The target is an ArsR/SmtB family transcription factor from Hyphomicrobiales, or possibly one domain of it. Its site is largely helical, with hydrophobic side chains flanked by arginines and aspartates.

Target sequence: MANETSPTPKQDVDGAVAIFTALADPARLRLLVHMARGEAAVSDLAVATGGRLTTVSARLRVLLSARLVARRRDGRSVLYRLADAHVLMLVSNALDHARETRRP

Starting nanobody (VHH): QVQLAETGGGLVQPGGARTLSCAASESLSGFYEMGWYRQAPGKPRELVAEIDLIDTTTYGDSLKGRFTISRDNAANTVNLQMNNLAPEDTALYYCNAKLMRGTRHLSYWGQGTQVTVSS

A model of the two together, with the target as the first chain:
């Protein structure tokens, strides 16, 4: 418990694994792509993805816990956004690689 | 600095077809959205079509069914296929690309390519 200030190489790897674990779901990936356009409320994301509000909220909590998204209050609404451009690049690179493996 | 180069404009007869192409100076995977807009003289710029990272497309209200946007990652282009063109489609067509830097959303525009539909 003495080392309180600096992450170790193991902690960095564990953190990256947590990020990839949060990304390992098609519905969560689709939510991230929709949020690349800008901030969105849970209701907007539910309409966009065809999901129920409770299901979309649960997915957002996973993404929030992994710090892949951030939220802010805007009046009565809570708006979610991508944490930063790194998240977008993770998703886009994975999509690009997947498309390359489908080509003959 | 992102640069976008539109090609494929020109003169076309009514009922004709055209494919516009937009080449980006960076990989398409860096853009979360790319699209086409148009502006006729004396009118505001309007959305024609846009496509996101998972190929979700959006079209302007009056253009659905005649125009098709597509992404070609191998060619590093975003293309707009325009069919059954009418004089009302005469406009300067612009490519647009959107990306993130940090938490900022940035938007870049090409110089435009003219499509003229004459009877």
């Amino acid at each position: 418990m003495a080392n309180e200030t600096s992450p170790t190489p193991k902690q960095d790897v564990d953190g990256a694994v947590a990020i990839f674990t949060a990304l390992a779901d098609p519905a969560r990936l689709r939510l991230l792509v929709h949020m690349a356009r800008g901030e969105a409320a849970v209701s907007d994301l539910a309409v966009a993805t065809g999901g129920r509000l409770t299901t979309v909220s649960a997915r957002l909590r996973v993404l929030l816990s992994a710090r892949l998204v951030a939220r802010r209050r805007d009046g009565r609404s809570v708006l979610y956004r991508l944490a930063d451009a790194h998240v977008l690049m993770l998703v886009s690179n994975a999509l690009d690689h997947a498309r390359e493996t489908r080509r003959p | 600095q992102v640069q976008l180069a539109e090609t494929g404009g020109g003169l076309v007869q009514p009922g004709g077809a055209r494919t516009l192409s937009c080449a980006a100076s960076e990989s398409l995977s860096g853009f979360y959205e790319m699209g086409w807009y148009r502006q006729a003289p004396g009118k505001p710029r309007e959305l024609v079509a846009e496509i996101d990272l998972i190929d979700t497309t959006t079209y302007g209200d009056s253009l659905k069914g005649r125009f098709t946007i597509s992404r070609d990652n191998a060619a590093n282009t975003v293309n707009l296929q325009m069919n059954n063109l009418a004089p009302e489609d005469t406009a300067l067509y612009y490519c647009n690309a959107k990306l993130m830097r940090g938490t900022r959303h940035l938007s870049y525009w090409g110089q435009g390519t003219q499509v003229t539909v004459s009877s």

Residues are numbered sequentially along each chain rather than by an antibody scheme, and all substitutions are in the binder. Structures and outcomes are model predictions, so experiments might show different binding effects.

## Trial 1: CDR1 and CDR3

S29Y+T103K had a negative predicted effect. The binder's S29 had hydrogen-bonded to target S92 and D96, while T103 rested against target D84. The variant could not be placed reliably, leaving it unclear which larger side chain was responsible.

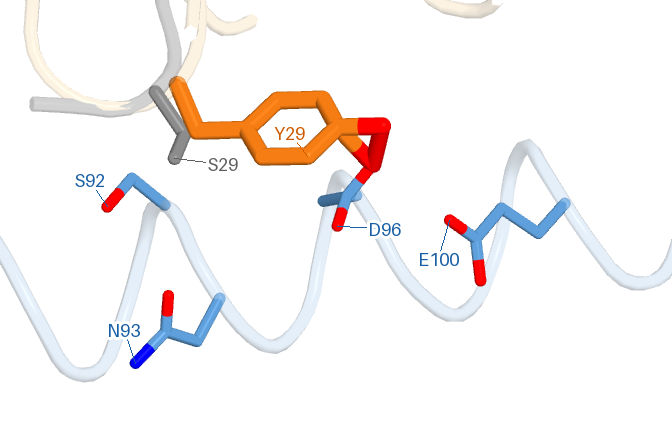
S29Y near target S92, N93 and D96, with the old side chain gray, the new one orange and target residues blue. Each close-up shows one of several predicted models, with close polar atoms joined by dashes; the text counts only contacts that most of the models share.

## Trial 2: CDR1 and CDR3

With S29Q+G102Y, predicted affinity decreased, and the binding geometry was uncertain. Glutamine may be too long to reproduce serine's hydrogen bonds. Alternatively, tyrosine may have disturbed the loop where G102 bonded backbone to backbone with target A85.

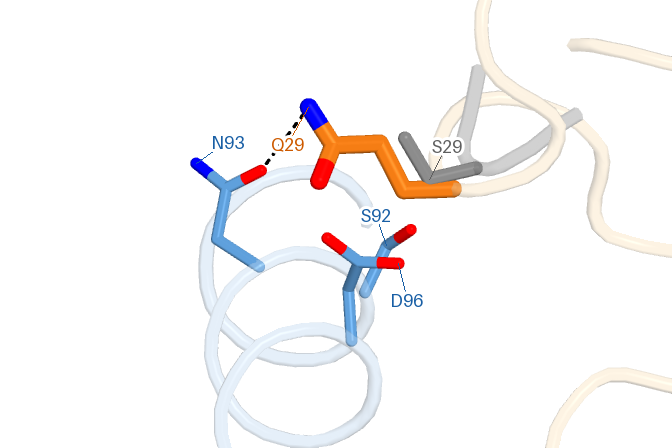
S29Q beside target S92, N93 and D96.

## Trial 3: CDR2 and CDR3

L53Y+H105W was strongly negative in the prediction. L53 had lain against target L88 and S92, with a backbone hydrogen bond to R99, and H105 had bonded to the backbone of target A36. The larger rings may have crowded these spots, but no dependable complex emerged to show it.

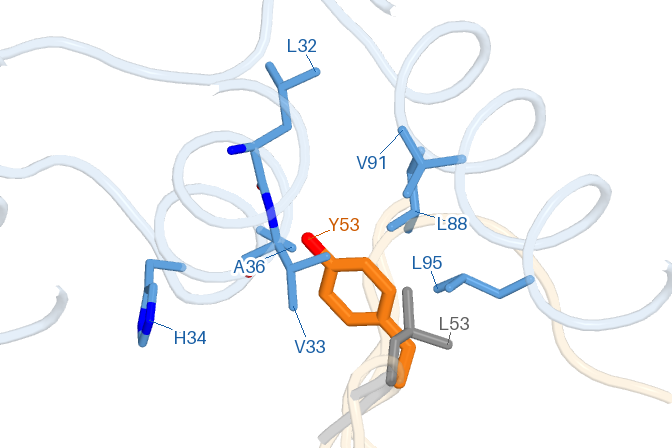
L53Y overlaid on the earlier pose, near target V33, L88 and L95.

## Trial 4: CDR1 and CDR2

Predicted affinity fell sharply with Y32V+I54Y. Valine removed a ring that had covered target A36, R37 and L88, while tyrosine added bulk where I54 met target V33. Either could have spoiled the fit, and the variant's placement remained unresolved.

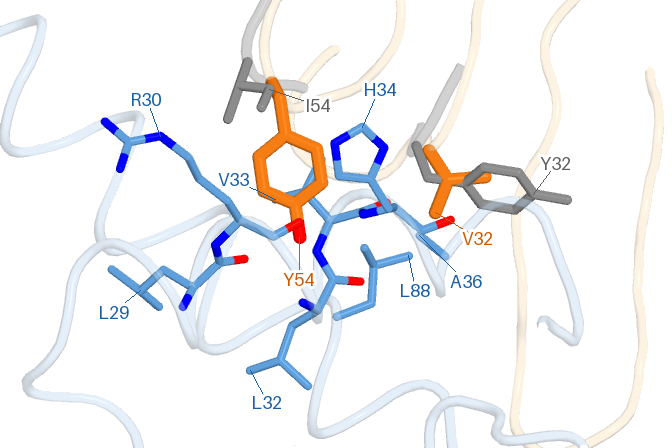
Y32V and I54Y overlaid on the earlier pose, near target V33, A36 and L88.

## Trial 5: CDR2 and CDR3

I54L+G102K left predicted affinity about the same and was not kept. L54 retained target V33 and reached L95, although the binder's L53 lost contact with target L88. K102 preserved the bond to target A85, so that backbone interaction did not require glycine.

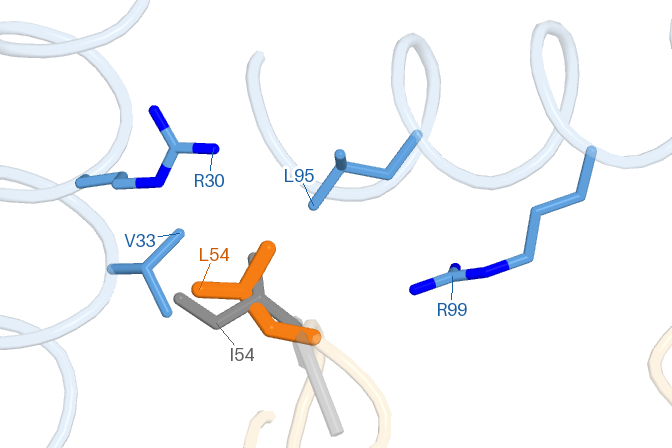
I54L among target R30, V33, L95 and R99.

## Trial 6: CDR1 and CDR3

Y32F+R101E+H105R increased predicted affinity and became the best design so far. F32 kept tyrosine's contacts without the hydroxyl, and position 101 still only grazed target A85. Where histidine had bonded to the target's A36 backbone, R105 bonded to those of both M35 and A36 and lay along A36, R37 and G38. The binder's L53 lost target L88.

Arginine's reach and multiple hydrogen-bond donors suit exposed carbonyls. That plausibly explains the gain, though the substitution was not tested alone.

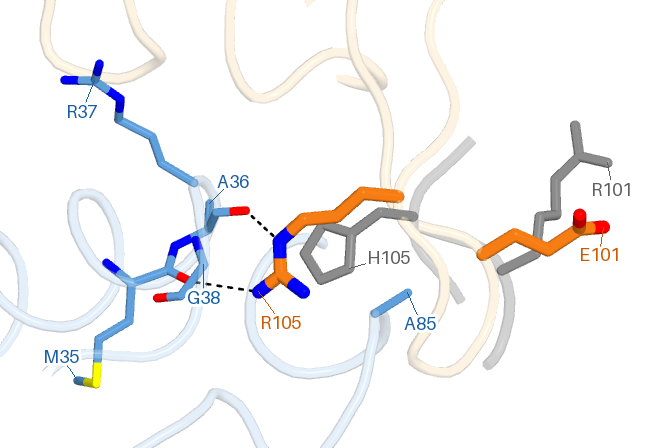
H105R and R101E with target M35, A36, R37, G38 and A85.

## Trial 7: CDR1 and CDR3

The predicted effect of F32Y+R105K was strongly negative, with no trustworthy placement. Tyrosine had already fitted at position 32 in the starting design, so suspicion falls on lysine. It keeps arginine's charge but lacks the broad guanidinium group suited to bridging the target's M35 and A36 backbones.

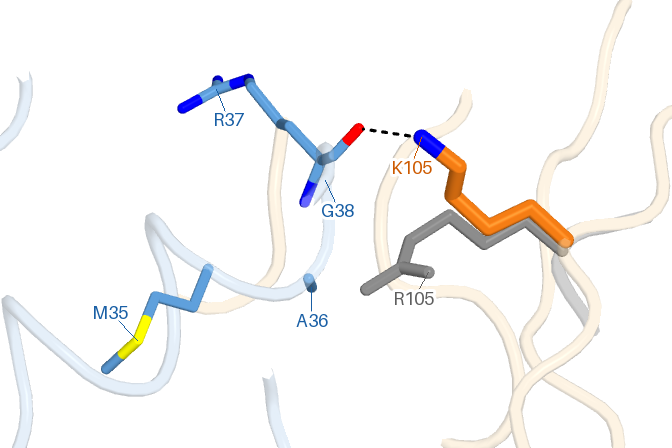
R105K beside target M35, A36, R37 and G38.

## Trial 8: CDR1 and CDR3

E33L+K98R had a positive predicted effect, and both substitutions were carried forward. The binder's E33 had formed a salt bridge with target R37, and L33 instead made nonpolar contact with it. An arginine's hydrocarbon stem can support such packing, and exposed salt bridges often contribute little. Position 98 had no lasting target contact before or after, but an indirect contribution remains possible.

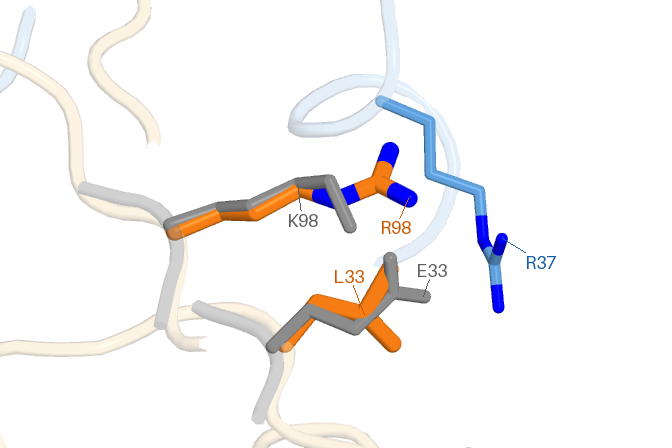
E33L and K98R with target R37.

## Trial 9: CDR3

Predicted affinity decreased with G102S+R105T. S102 maintained the backbone bond to target A85, whereas T105 merely brushed target A36, giving up arginine's hydrogen bonds and packing. The short threonine therefore seems the likelier cause.

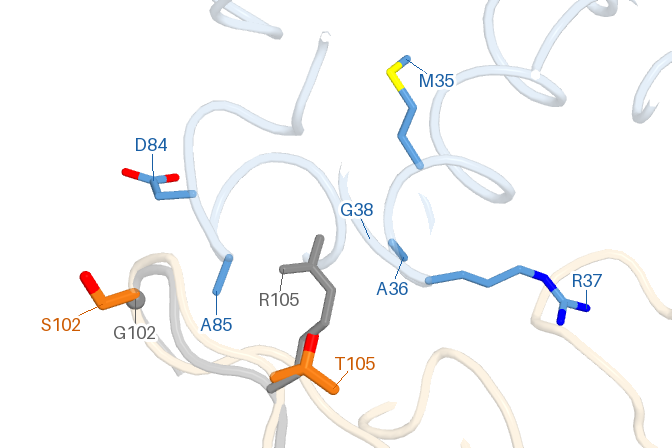
R105T and G102S near target M35 to G38, D84 and A85.

## Trial 10: CDR2 and CDR3

I54E+T103K brought a large drop in predicted affinity. I54 had packed against target R30 and V33, but glutamate kept only V33, placing a charge beside a hydrophobic residue. K103 exchanged threonine's packing on target D84 for glancing contacts, with no salt bridge.

Elsewhere, the binder's D52 and L53 lost target V33, and R105 lost its packing against A36. New contacts from binder F32 to target R37 and binder N73 to target D96 apparently did not compensate.

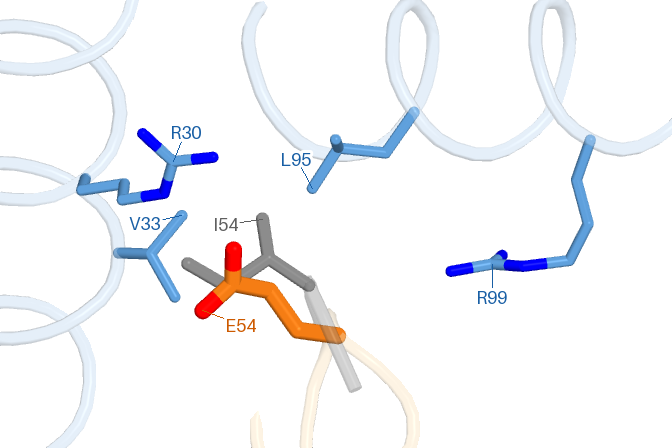
I54E among target R30, V33, L95 and R99.

## Trial 11: CDR1 and CDR3

For G30K+L106Y the predicted effect was positive, making this the best design so far. Neither position touched the target consistently before or after, and the binder's R105 lost its packing against target A36. The contacts do not explain the gain.

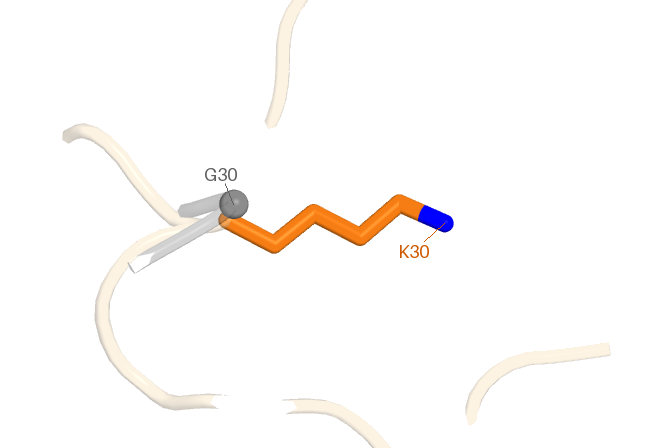
G30K, with no target residue close enough to draw.

## Trial 12: CDR2 and CDR3

I54L+E101Y made little difference to predicted affinity and was set aside. L54 added target L29 and L95 to isoleucine's contacts with R30 and V33, while Y101, like glutamate, only skimmed target A85. As in trial 5, leucine's wider reach came with no clear benefit.

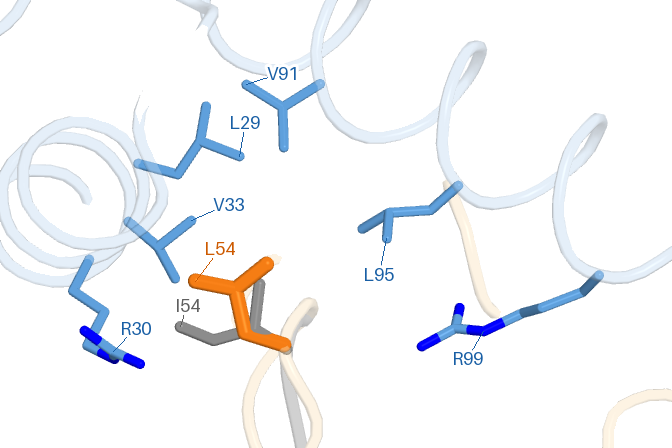
I54L near target L29, R30, V33 and L95.

## Trial 13: CDR1 and CDR2

F32I+L53Y+T56G decreased predicted affinity greatly, and the model found no convincing arrangement. It replaced both the ring over target A36 and L88 and the leucine against target V33 and S92, while T56 had made no regular contact. Both variants containing L53Y fared very poorly, suggesting limited room there, though each carried other substitutions.

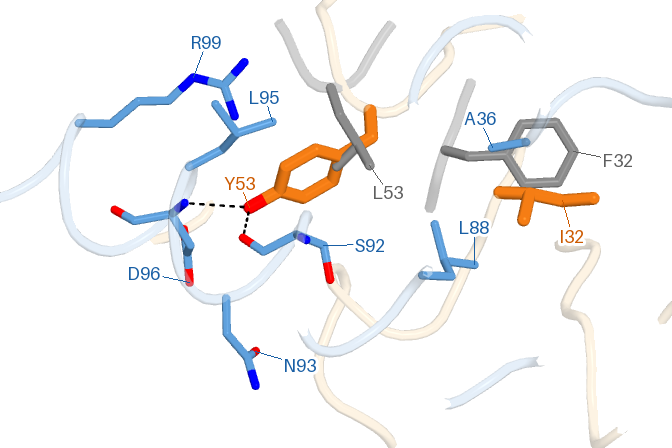
L53Y and F32I near target A36, L88, S92 and R99.

## Trial 14: CDR1 and CDR3

The prediction for L33S+T103P was negative. Serine scarcely reached target R37, where leucine had packed, and proline gave up threonine's contact with target D84. The binder's M100 also lost target L82 and D84, and G102 lost its bond to A85, suggesting that proline reshaped CDR3. Binder R105 regained packing against target A36, but binder R98 now lay near the similarly charged target R37.

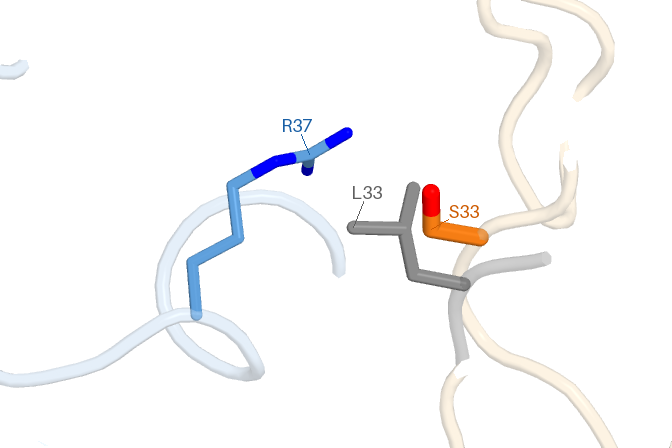
L33S beside target R37.

## Trial 15: CDR2 and CDR3

With L53H+G102M+R105Q, predicted affinity dropped steeply. Histidine brought polarity to leucine's place against target V33, methionine added bulk by target A85, and glutamine shortened the reach toward the target's M35 and A36 backbones. Without a credible complex, these effects could not be separated.

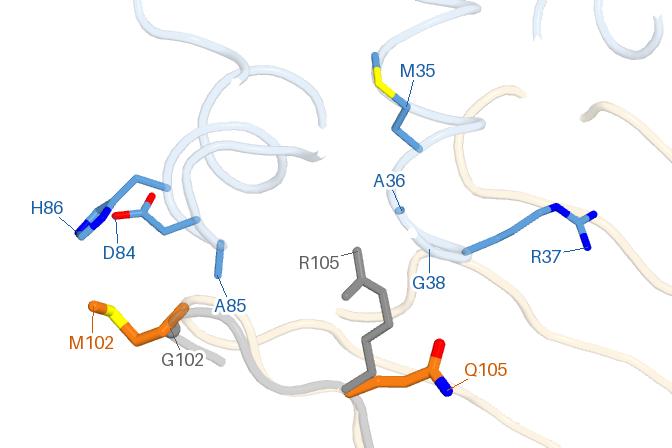
R105Q and G102M overlaid on the earlier pose, near target M35, A36, D84 and A85.

## Trial 16: CDR1 and CDR3

F32L+M100I+G102D had a negative predicted effect. L32 held target A36 but lost L88. M100 had spanned target L82, D84, A85 and L88, whereas the shorter, branched isoleucine met only L88 and M89. D102 lost the bond to target A85, perhaps repelled by the neighboring D84.

The binder's T103 also left target D84, and R105 lost M35 and R37. Although binder S29 gained a backbone bond to target S92, CDR3 appeared to have loosened broadly.

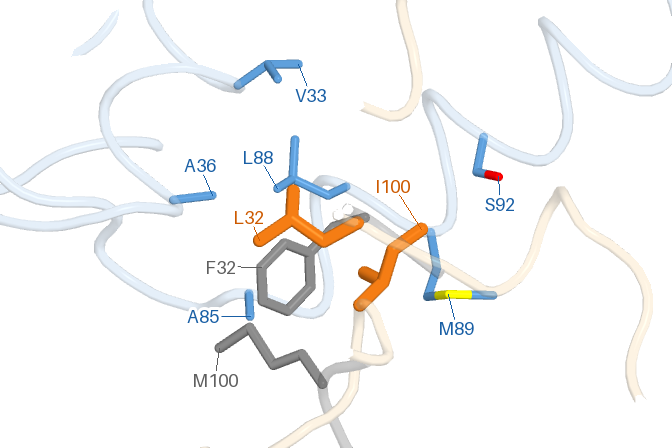
M100I and F32L, with the old binder overlaid on the new pose, near target A36, A85, L88 and M89.

## Trial 17: CDR1 and CDR3

Predicted affinity was far lower with L33R+R105V. Arginine put a positive charge where leucine had rested on target R37, and valine's side chain could not hydrogen-bond to the backbone of target M35 or A36. Both are plausible causes, but the complex was too uncertain to confirm either.

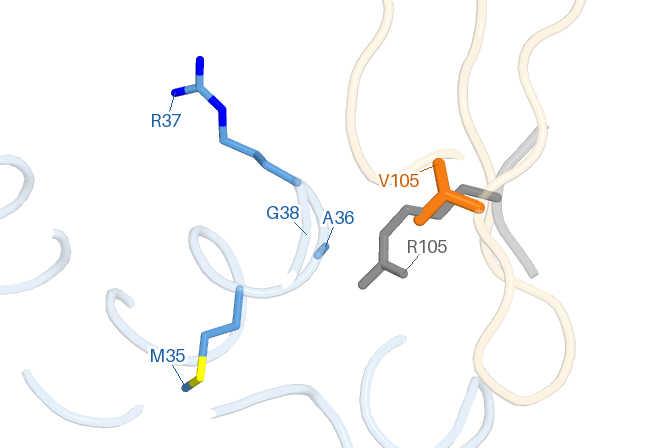
R105V beside target M35, A36, R37 and G38.

## What the predictions favor

The best design overall came from trial 11 and carried G30K+Y32F+E33L+K98R+R101E+H105R+L106Y. Its interface was modelled with confidence, and its predicted affinity was far above that of the start.

Final sequence: QVQLAETGGGLVQPGGARTLSCAASESLSKFFLMGWYRQAPGKPRELVAEIDLIDTTTYGDSLKGRFTISRDNAANTVNLQMNNLAPEDTALYYCNARLMEGTRRYSYWGQGTQVTVSS

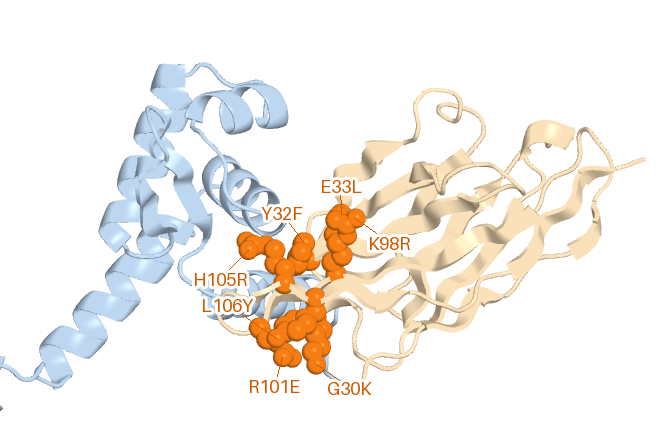
The final complex, with the target pale blue, the binder pale orange and side chains that differ from the start as orange spheres.

The predictions favor a hydrophobic center on the binder. That means an aromatic ring at 32 over target A36 and L88, leucine at 53 against V33 and S92, isoleucine or leucine at 54 against R30 and V33, and a flexible methionine at 100 across L82, D84, A85 and L88. Leucine at 33 suited target R37, which in the final model also formed a salt bridge with binder E50.

Around that center, they favor arginine at 105 for the target's M35 and A36 backbones, a small polar residue at 29 for target D96, and aspartate at 55 for target R99, which also lay near the binder's similarly charged R71. CDR3 should keep the backbone of 102 bonded to target A85 and T103 against D84. Position 101 appeared tolerant, and any benefit from K30, R98 or Y106 remains unexplained.

The predictions argue against replacing R105, even with lysine, and against rings at 53, aliphatic residues at 32, glutamate or tyrosine at 54, serine or arginine at 33, and lysine or proline at 103. Every trial combined substitutions, so these warnings about individual positions are inferences.